Student: What surface does this antibody Fv cover on its target, an ester cyclase from Solirubrobacter?

Target: MTNTALVHRYLEAWNTGDLDAFDALIAPDYVNHSPGLPDPQPGPEGLKPIVAAMRRDTPDLRFELLRIVDGGDHVCVHTRVHPFNALQMQIERIHDDQIAEHWRVTQP

Starting Fv: VH: QVQLQQSAAELARPGASVKMSCKASGYTFTSYVIHWVKQRPGQGLEWIGYIDPRNGETEYNQNFKDKTTLTADKSSSTAYMQLNSLTSEDSAVYYCARPTTNQILGYWGQGTLVTVSA VL: DIVLTQSPASLAVSLGQRATISCRASESVSTDVYFGMNWFQQTPGQPPKLLIYGASNLASGVPARFSGSGSGTDFSLNIHPMEEDDTAMYFCQQRRIDTITFGGGTKLEIK

Backbone model:
């Protein structure tokens, strides 16, 4: 799977709330440096509660992909977050066709 | 312009129930949850819970779980909170609030004063 | 639940001077913009107004004389210079995925 295809699948899982999809997309030792929780669980189980909570707060939450910069082992992703019309930049470290680390900055 | 317009003050007796409203305008009502917050006179703020107006799903602070019922009406873009079995401890201003782009309670209604007196 | 303890409970500050309000959390709170420490201003008879989000980011329309700082369990709101319109109650508020709690409030007035 290409890094671009992985990012598209990741955003689709967010946009549809398909939490089970993250089991294939997120590394078992995944680290989220921007979680909103102290000491999040590693792997998909650390991410799923965040996705569920954000979609509960904002039922129409949707990440629109604007740009991908594929650096091989790291991917920079630029999105527009609906319905907020906010801009977000994130870096995803890729290992064995899975997202292994995540850093995020969000701008209104 | 996002606005949350709350219903008028309520005067009630102990043991009664009251139902207040929060009418939303200036945005798509189903795009955000509505939170409710209690403030006793001269005191701090206490989170009650929220409702997802799309499907009626709710989350409650455990201290309010048996006290409150949250509902929403999509056709009127209005959220409601009912307080049951009123006591003097329920005398407060009750706010509805909506998240901002950063999931923070940045849009607030003007509050509904509930006074419970014998 | 995360308990937020504000200090002082009441503070009087001369016009033009610095006001500093502290918020201590019982557990670590993020500085993230989604799930972090926020500050609200409330004038009498008005709803709360967002001042600071994610510990240090100014909300839209908030004057630069307001600033926030801190990380972990210790957070501060600073107002410098103090102006007459700043007489209000101030609350810290944490937002985690699963919880929202507020500090007990700090009453700020002109000396």

Tutor: It covers a helical stretch around Met54, Arg56 and Asp57, neighboring loops bearing Gly36 and Phe84, and strand residues including Arg104. Numbering runs sequentially along each chain, and residues not labelled heavy-chain or light-chain are the target's. All structures and outcomes here are model predictions, so experiments might disagree.

Student: What happens with heavy-chain aspartate 52 to serine plus light-chain aspartate 32 to tyrosine?

Tutor: That mutant scores far below the start, with no reliable pose. Originally, heavy-chain Asp52 rests against Pro59 and light-chain Asp32 forms a salt bridge with Arg104. Losing that charge pair may hurt, though either edit could be responsible.

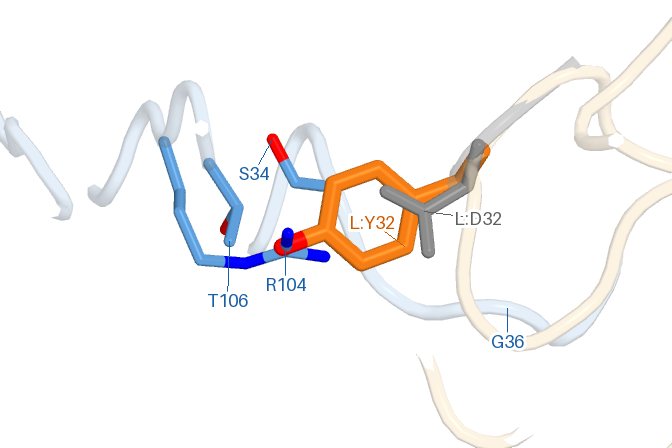
Light-chain aspartate 32 to tyrosine, overlaid near Arg104 and Thr106, with the old side chain gray, the new orange and target residues blue. Each close-up shows one of several predicted models, with close polar atoms joined by dashes; the discussion ignores those that don't recur across predictions.

Student: And light-chain phenylalanine 35 to valine alone?

Tutor: It scores far below the start. The ring lies against Gly36 and Met54, and with valine the pose becomes uncertain. The smaller side chain probably cannot fill that space.

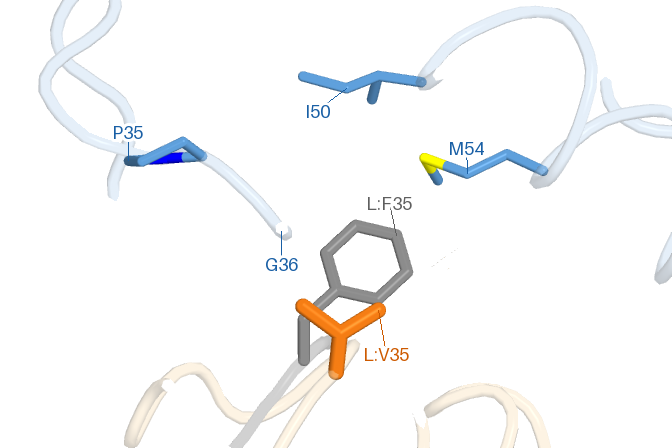
Light-chain phenylalanine 35 to valine, with Pro35, Gly36, Ile50 and Met54.

Student: How about heavy-chain aspartate 52 to proline with light-chain aspartate 32 to arginine?

Tutor: Again far below, without a dependable placement. Arginine may repel Arg104, the aspartate's partner, while proline could strain the heavy-chain loop beside Pro59.

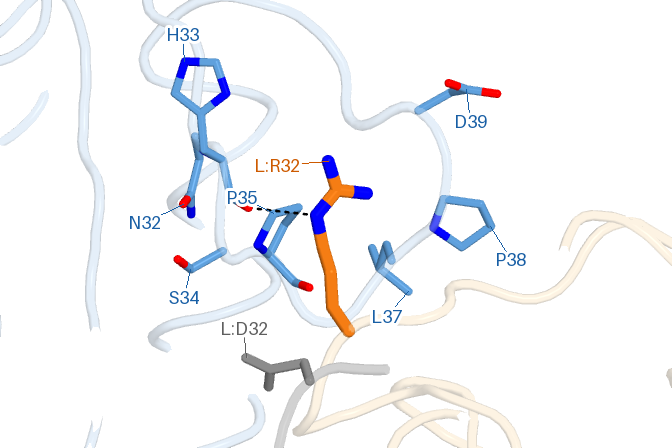
Light-chain aspartate 32 to arginine, with Ser34, Pro35 and Asp39.

Student: Heavy-chain threonine 101 to phenylalanine and light-chain phenylalanine 35 to histidine?

Tutor: The pair scores far below the start and finds no convincing pose. A bulky ring replacing threonine may crowd Phe84, and polar histidine may suit Met54 poorly.

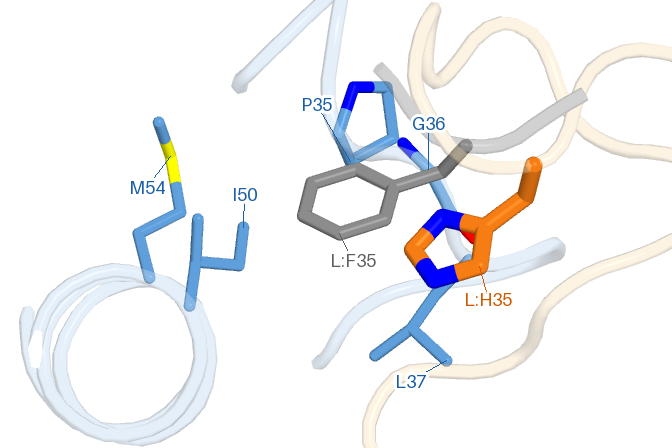
Light-chain phenylalanine 35 to histidine, overlaid near Gly36, Ile50 and Met54.

Student: What of heavy-chain threonine 30 to serine and glutamine 103 to leucine?

Tutor: This also scores far below, leaving the pose unresolved. The threonine only grazes Pro59 and Asp60, whereas the glutamine hydrogen-bonds to Thr58. Leucine's side chain cannot, which might contribute.

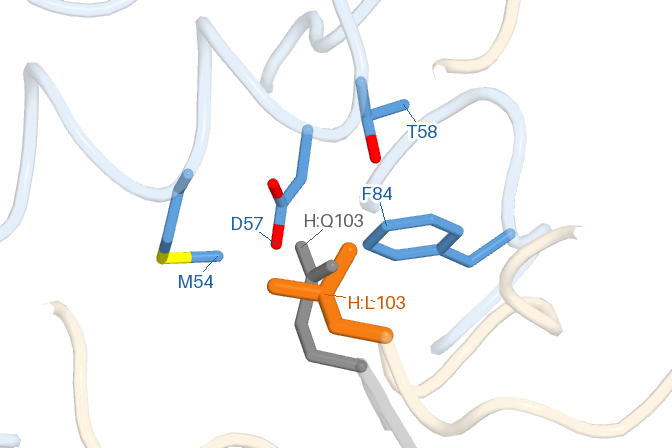
Heavy-chain glutamine 103 to leucine, with Asp57, Thr58 and Phe84.

Student: Heavy-chain threonine 30 to isoleucine with threonine 100 to proline?

Tutor: It scores above the start and becomes the running best. Both threonines merely brush the target, and neither replacement holds a contact. Light-chain Tyr34 gains Phe84 as heavy-chain Tyr32 loses it, and heavy-chain hydrogen bonds to Asp57 and Thr58 disappear. Proline might stiffen CDR-H3, but the contacts leave the gain unexplained.

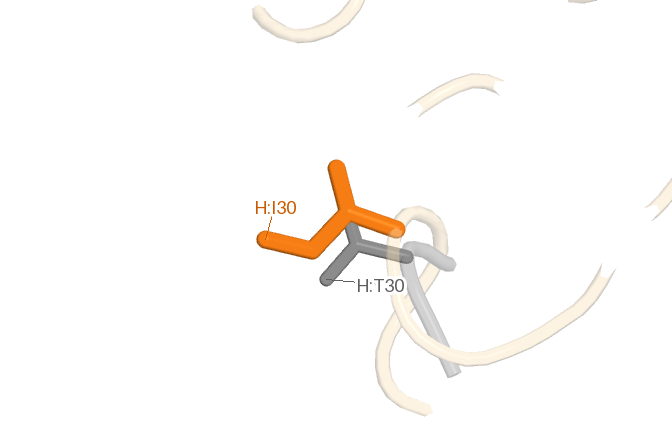
Heavy-chain threonine 30 to isoleucine, overlaid, with no target residue close enough to draw.

Student: On that background, light-chain serine 30 to glutamine and phenylalanine 35 to glutamine?

Tutor: They score below the running best. The first loses Pro35, and the second trades Gly36 and Met54 for Pro49. The pose shifts, adding heavy-chain contacts but breaking the Arg104 salt bridge. Polar glutamine is plausibly a poor substitute for the ring.

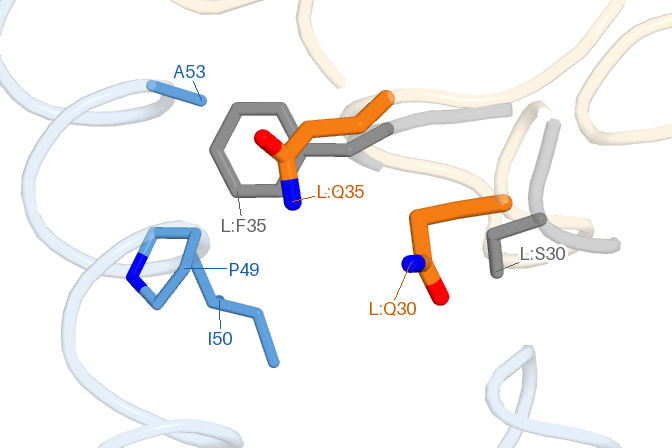
Light-chain serine 30 and phenylalanine 35 to glutamine, overlaid near Pro49, Ile50 and Ala53.

Student: Heavy-chain proline 100 to alanine plus light-chain isoleucine 97 to valine?

Tutor: That scores about level, so the running best stays. Alanine skims Phe84, while valine keeps isoleucine's contacts with Pro49, Ile50 and Ala53 and adds Leu37. This nonpolar patch seems to accept either branched side chain, and the proline appears dispensable here.

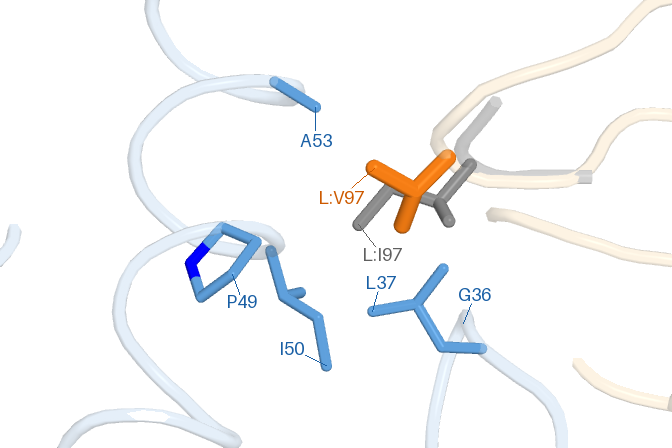
Light-chain isoleucine 97 to valine, with Leu37, Pro49, Ile50 and Ala53.

Student: Heavy-chain tyrosine 50 to phenylalanine and light-chain arginine 96 to tyrosine?

Tutor: This mutant scores below the running best. Phenylalanine still meets Arg56, and the new tyrosine adds Leu37 to arginine's Pro38 contact. However, neighboring light-chain Ile97 leaves Pro49 and Ile50, perhaps outweighing that gain.

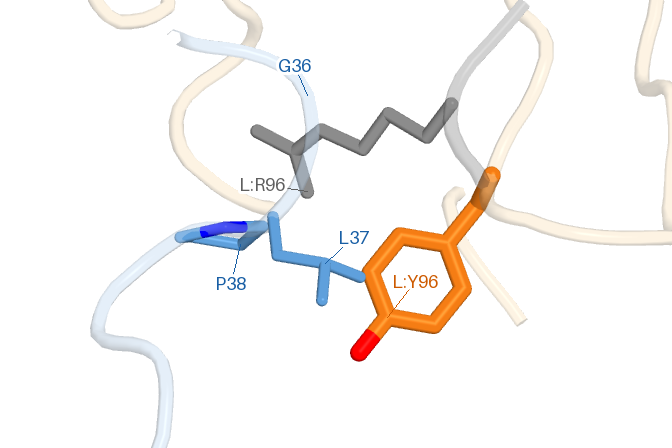
Light-chain arginine 96 to tyrosine, with Gly36, Leu37 and Pro38.

Student: Just light-chain serine 30 to alanine?

Tutor: It scores below the running best. Its contact moves from Pro35 to Gly36, while light-chain Asn57 loses Pro108 and light-chain Arg96 loses Pro38. Serine's small polar side chain may help seat CDR-L1.

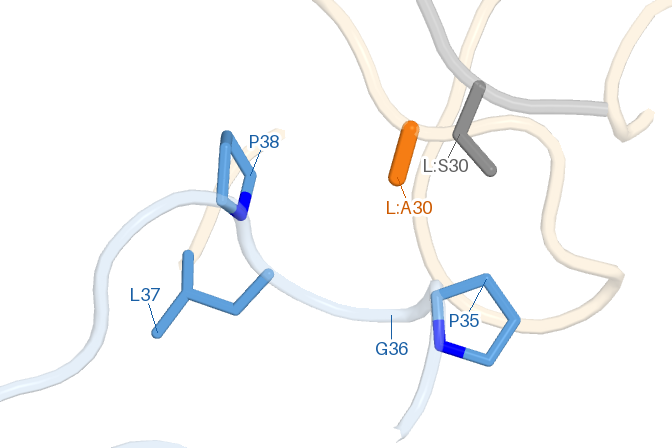
Light-chain serine 30 to alanine, with Pro35 and Gly36.

Student: Light-chain valine 33 to isoleucine and tyrosine 34 to glutamate?

Tutor: Together they score far below the running best, with no trustworthy pose. The valine touches Thr106 and Pro108, and the tyrosine spans Met54, Phe84, Arg104 and Thr106. Replacing that broad ring with a charge is the likelier cause, despite the nearby arginine.

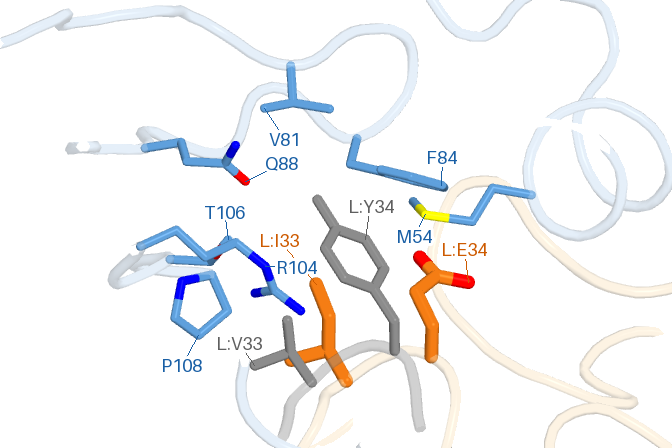
Light-chain valine 33 to isoleucine and tyrosine 34 to glutamate, overlaid near Met54, Phe84, Arg104 and Thr106.

Student: Heavy-chain isoleucine 104 to lysine and light-chain isoleucine 97 to lysine?

Tutor: The result scores far below the running best, and its placement is uncertain. The heavy-chain isoleucine has no lasting target contact, but the light-chain one meets Pro49, Ile50 and Ala53, where a charge would probably be costly to bury.

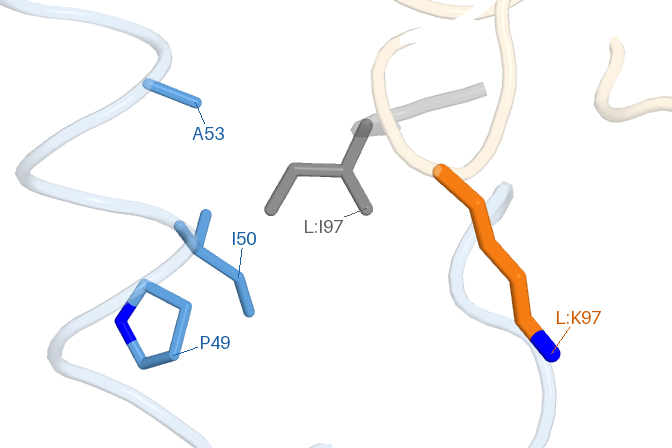
Light-chain isoleucine 97 to lysine, overlaid near Pro49, Ile50 and Ala53.

Student: Heavy-chain leucine 105 to glutamate?

Tutor: It scores above the running best and replaces it. Neither side chain steadily touches the target, though heavy-chain Gln103 now reaches Phe84. The effect may be indirect, through the shape of CDR-H3.

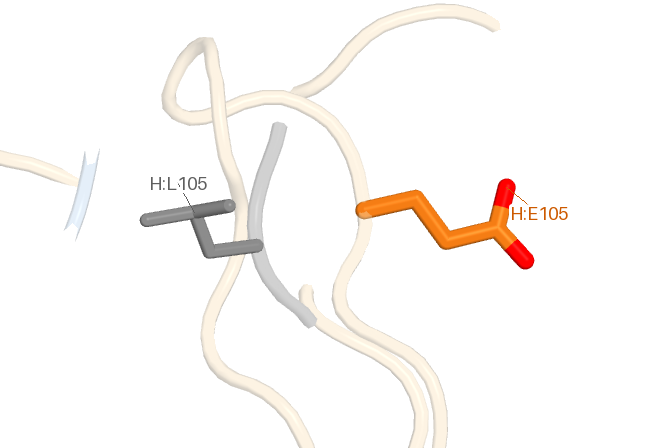
Heavy-chain leucine 105 to glutamate, overlaid, with no target residue close enough to draw.

Student: Heavy-chain asparagine 102 to leucine with light-chain asparagine 57 to tyrosine?

Tutor: This scores above the running best, and both edits carry forward. Leucine keeps asparagine's contact with Phe84, and tyrosine keeps the one with Pro108. Heavy-chain Ile104 also settles against Pro83 and Phe84. Greasier side chains plausibly suit these nonpolar rings, though neither edit can claim sole credit.

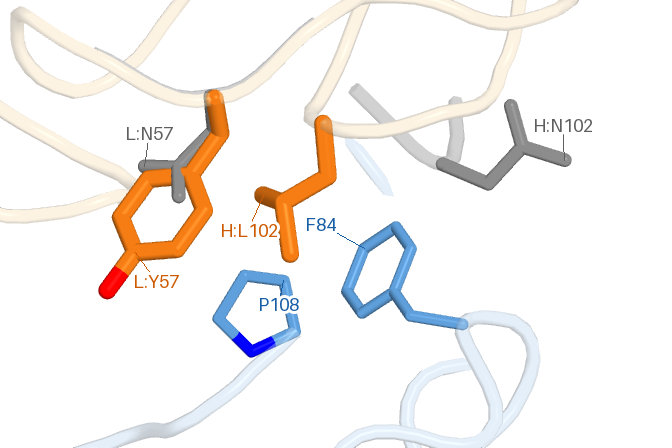
Heavy-chain asparagine 102 to leucine and light-chain asparagine 57 to tyrosine, overlaid near Phe84 and Pro108.

Student: Heavy-chain tyrosine 50 to glycine and light-chain tyrosine 34 to leucine?

Tutor: These score far below the running best. Glycine gives up the packing and hydrogen bond with Arg56, and leucine retains Phe84 but loses Met54, Arg104 and Thr106. A new salt bridge from heavy-chain Asp52 to Arg56 apparently cannot compensate.

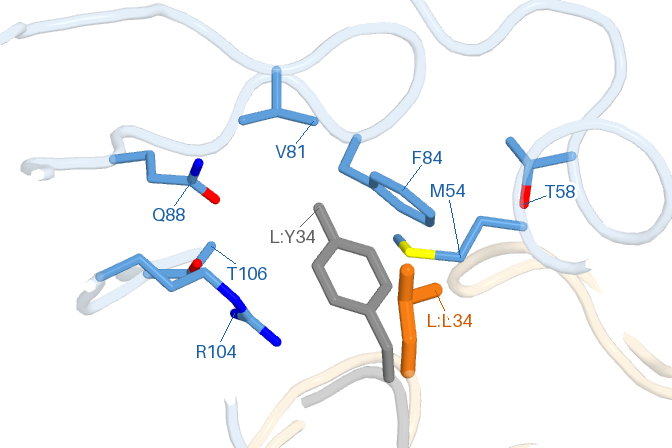
Light-chain tyrosine 34 to leucine, with Met54, Phe84, Arg104 and Thr106.

Student: Light-chain tyrosine 57 to tryptophan?

Tutor: It scores far below the running best. Tryptophan still touches Pro108, but heavy-chain Ile104 loses Pro83, light-chain Phe35 loses Pro35, and light-chain Ile97 loses its backbone hydrogen bond to Gly36. The larger ring may nudge the whole Fv out of position.

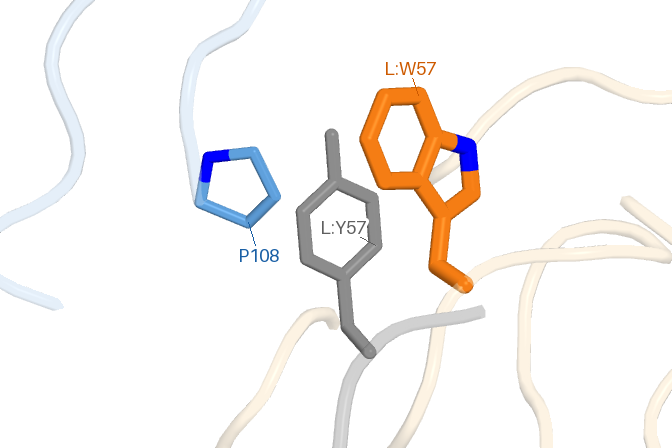
Light-chain tyrosine 57 to tryptophan, with Pro108.

Student: Which design comes out best overall?

Tutor: The one with heavy-chain Ile30, Pro100, Leu102 and Glu105 and light-chain Tyr57. It scores far above the start, with a confidently predicted interface.

Final Fv: VH: QVQLQQSAAELARPGASVKMSCKASGYTFISYVIHWVKQRPGQGLEWIGYIDPRNGETEYNQNFKDKTTLTADKSSSTAYMQLNSLTSEDSAVYYCARPPTLQIEGYWGQGTLVTVSA VL: DIVLTQSPASLAVSLGQRATISCRASESVSTDVYFGMNWFQQTPGQPPKLLIYGASYLASGVPARFSGSGSGTDFSLNIHPMEEDDTAMYFCQQRRIDTITFGGGTKLEIK

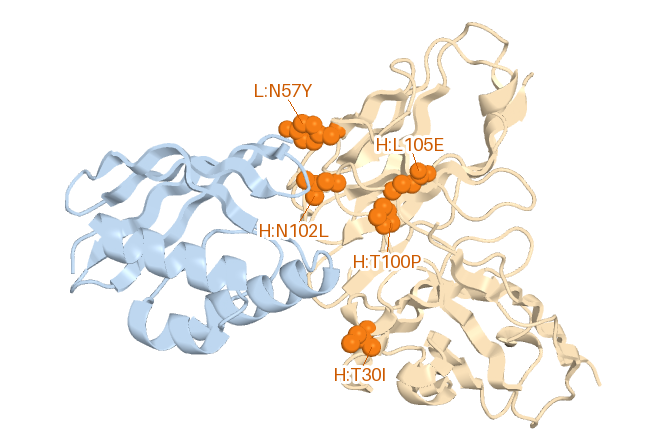
The final complex, with the target pale blue, the binder pale orange and changed side chains as orange spheres.

Student: So what does this target want?

Tutor: The predictions favor aromatic rings at light-chain Tyr34 and Phe35 around Met54, and at heavy-chain Tyr50 against Arg56. They favor a branched nonpolar residue at light-chain 97 by Ile50, nonpolar heavy-chain Leu102 and Ile104 against Phe84, serine at light-chain 30, and tyrosine at light-chain 57 by Pro108. The best design also keeps light-chain Asp32 paired with Arg104 and light-chain Arg95 with Asp57, and gains from heavy-chain Glu105 without direct contact.

Avoid shrinking light-chain Phe35 or putting tryptophan at light-chain 57. Evidence from paired edits also argues, less firmly, against removing the charge at light-chain 32, dropping the tyrosine rings, or placing charges on the nonpolar patches.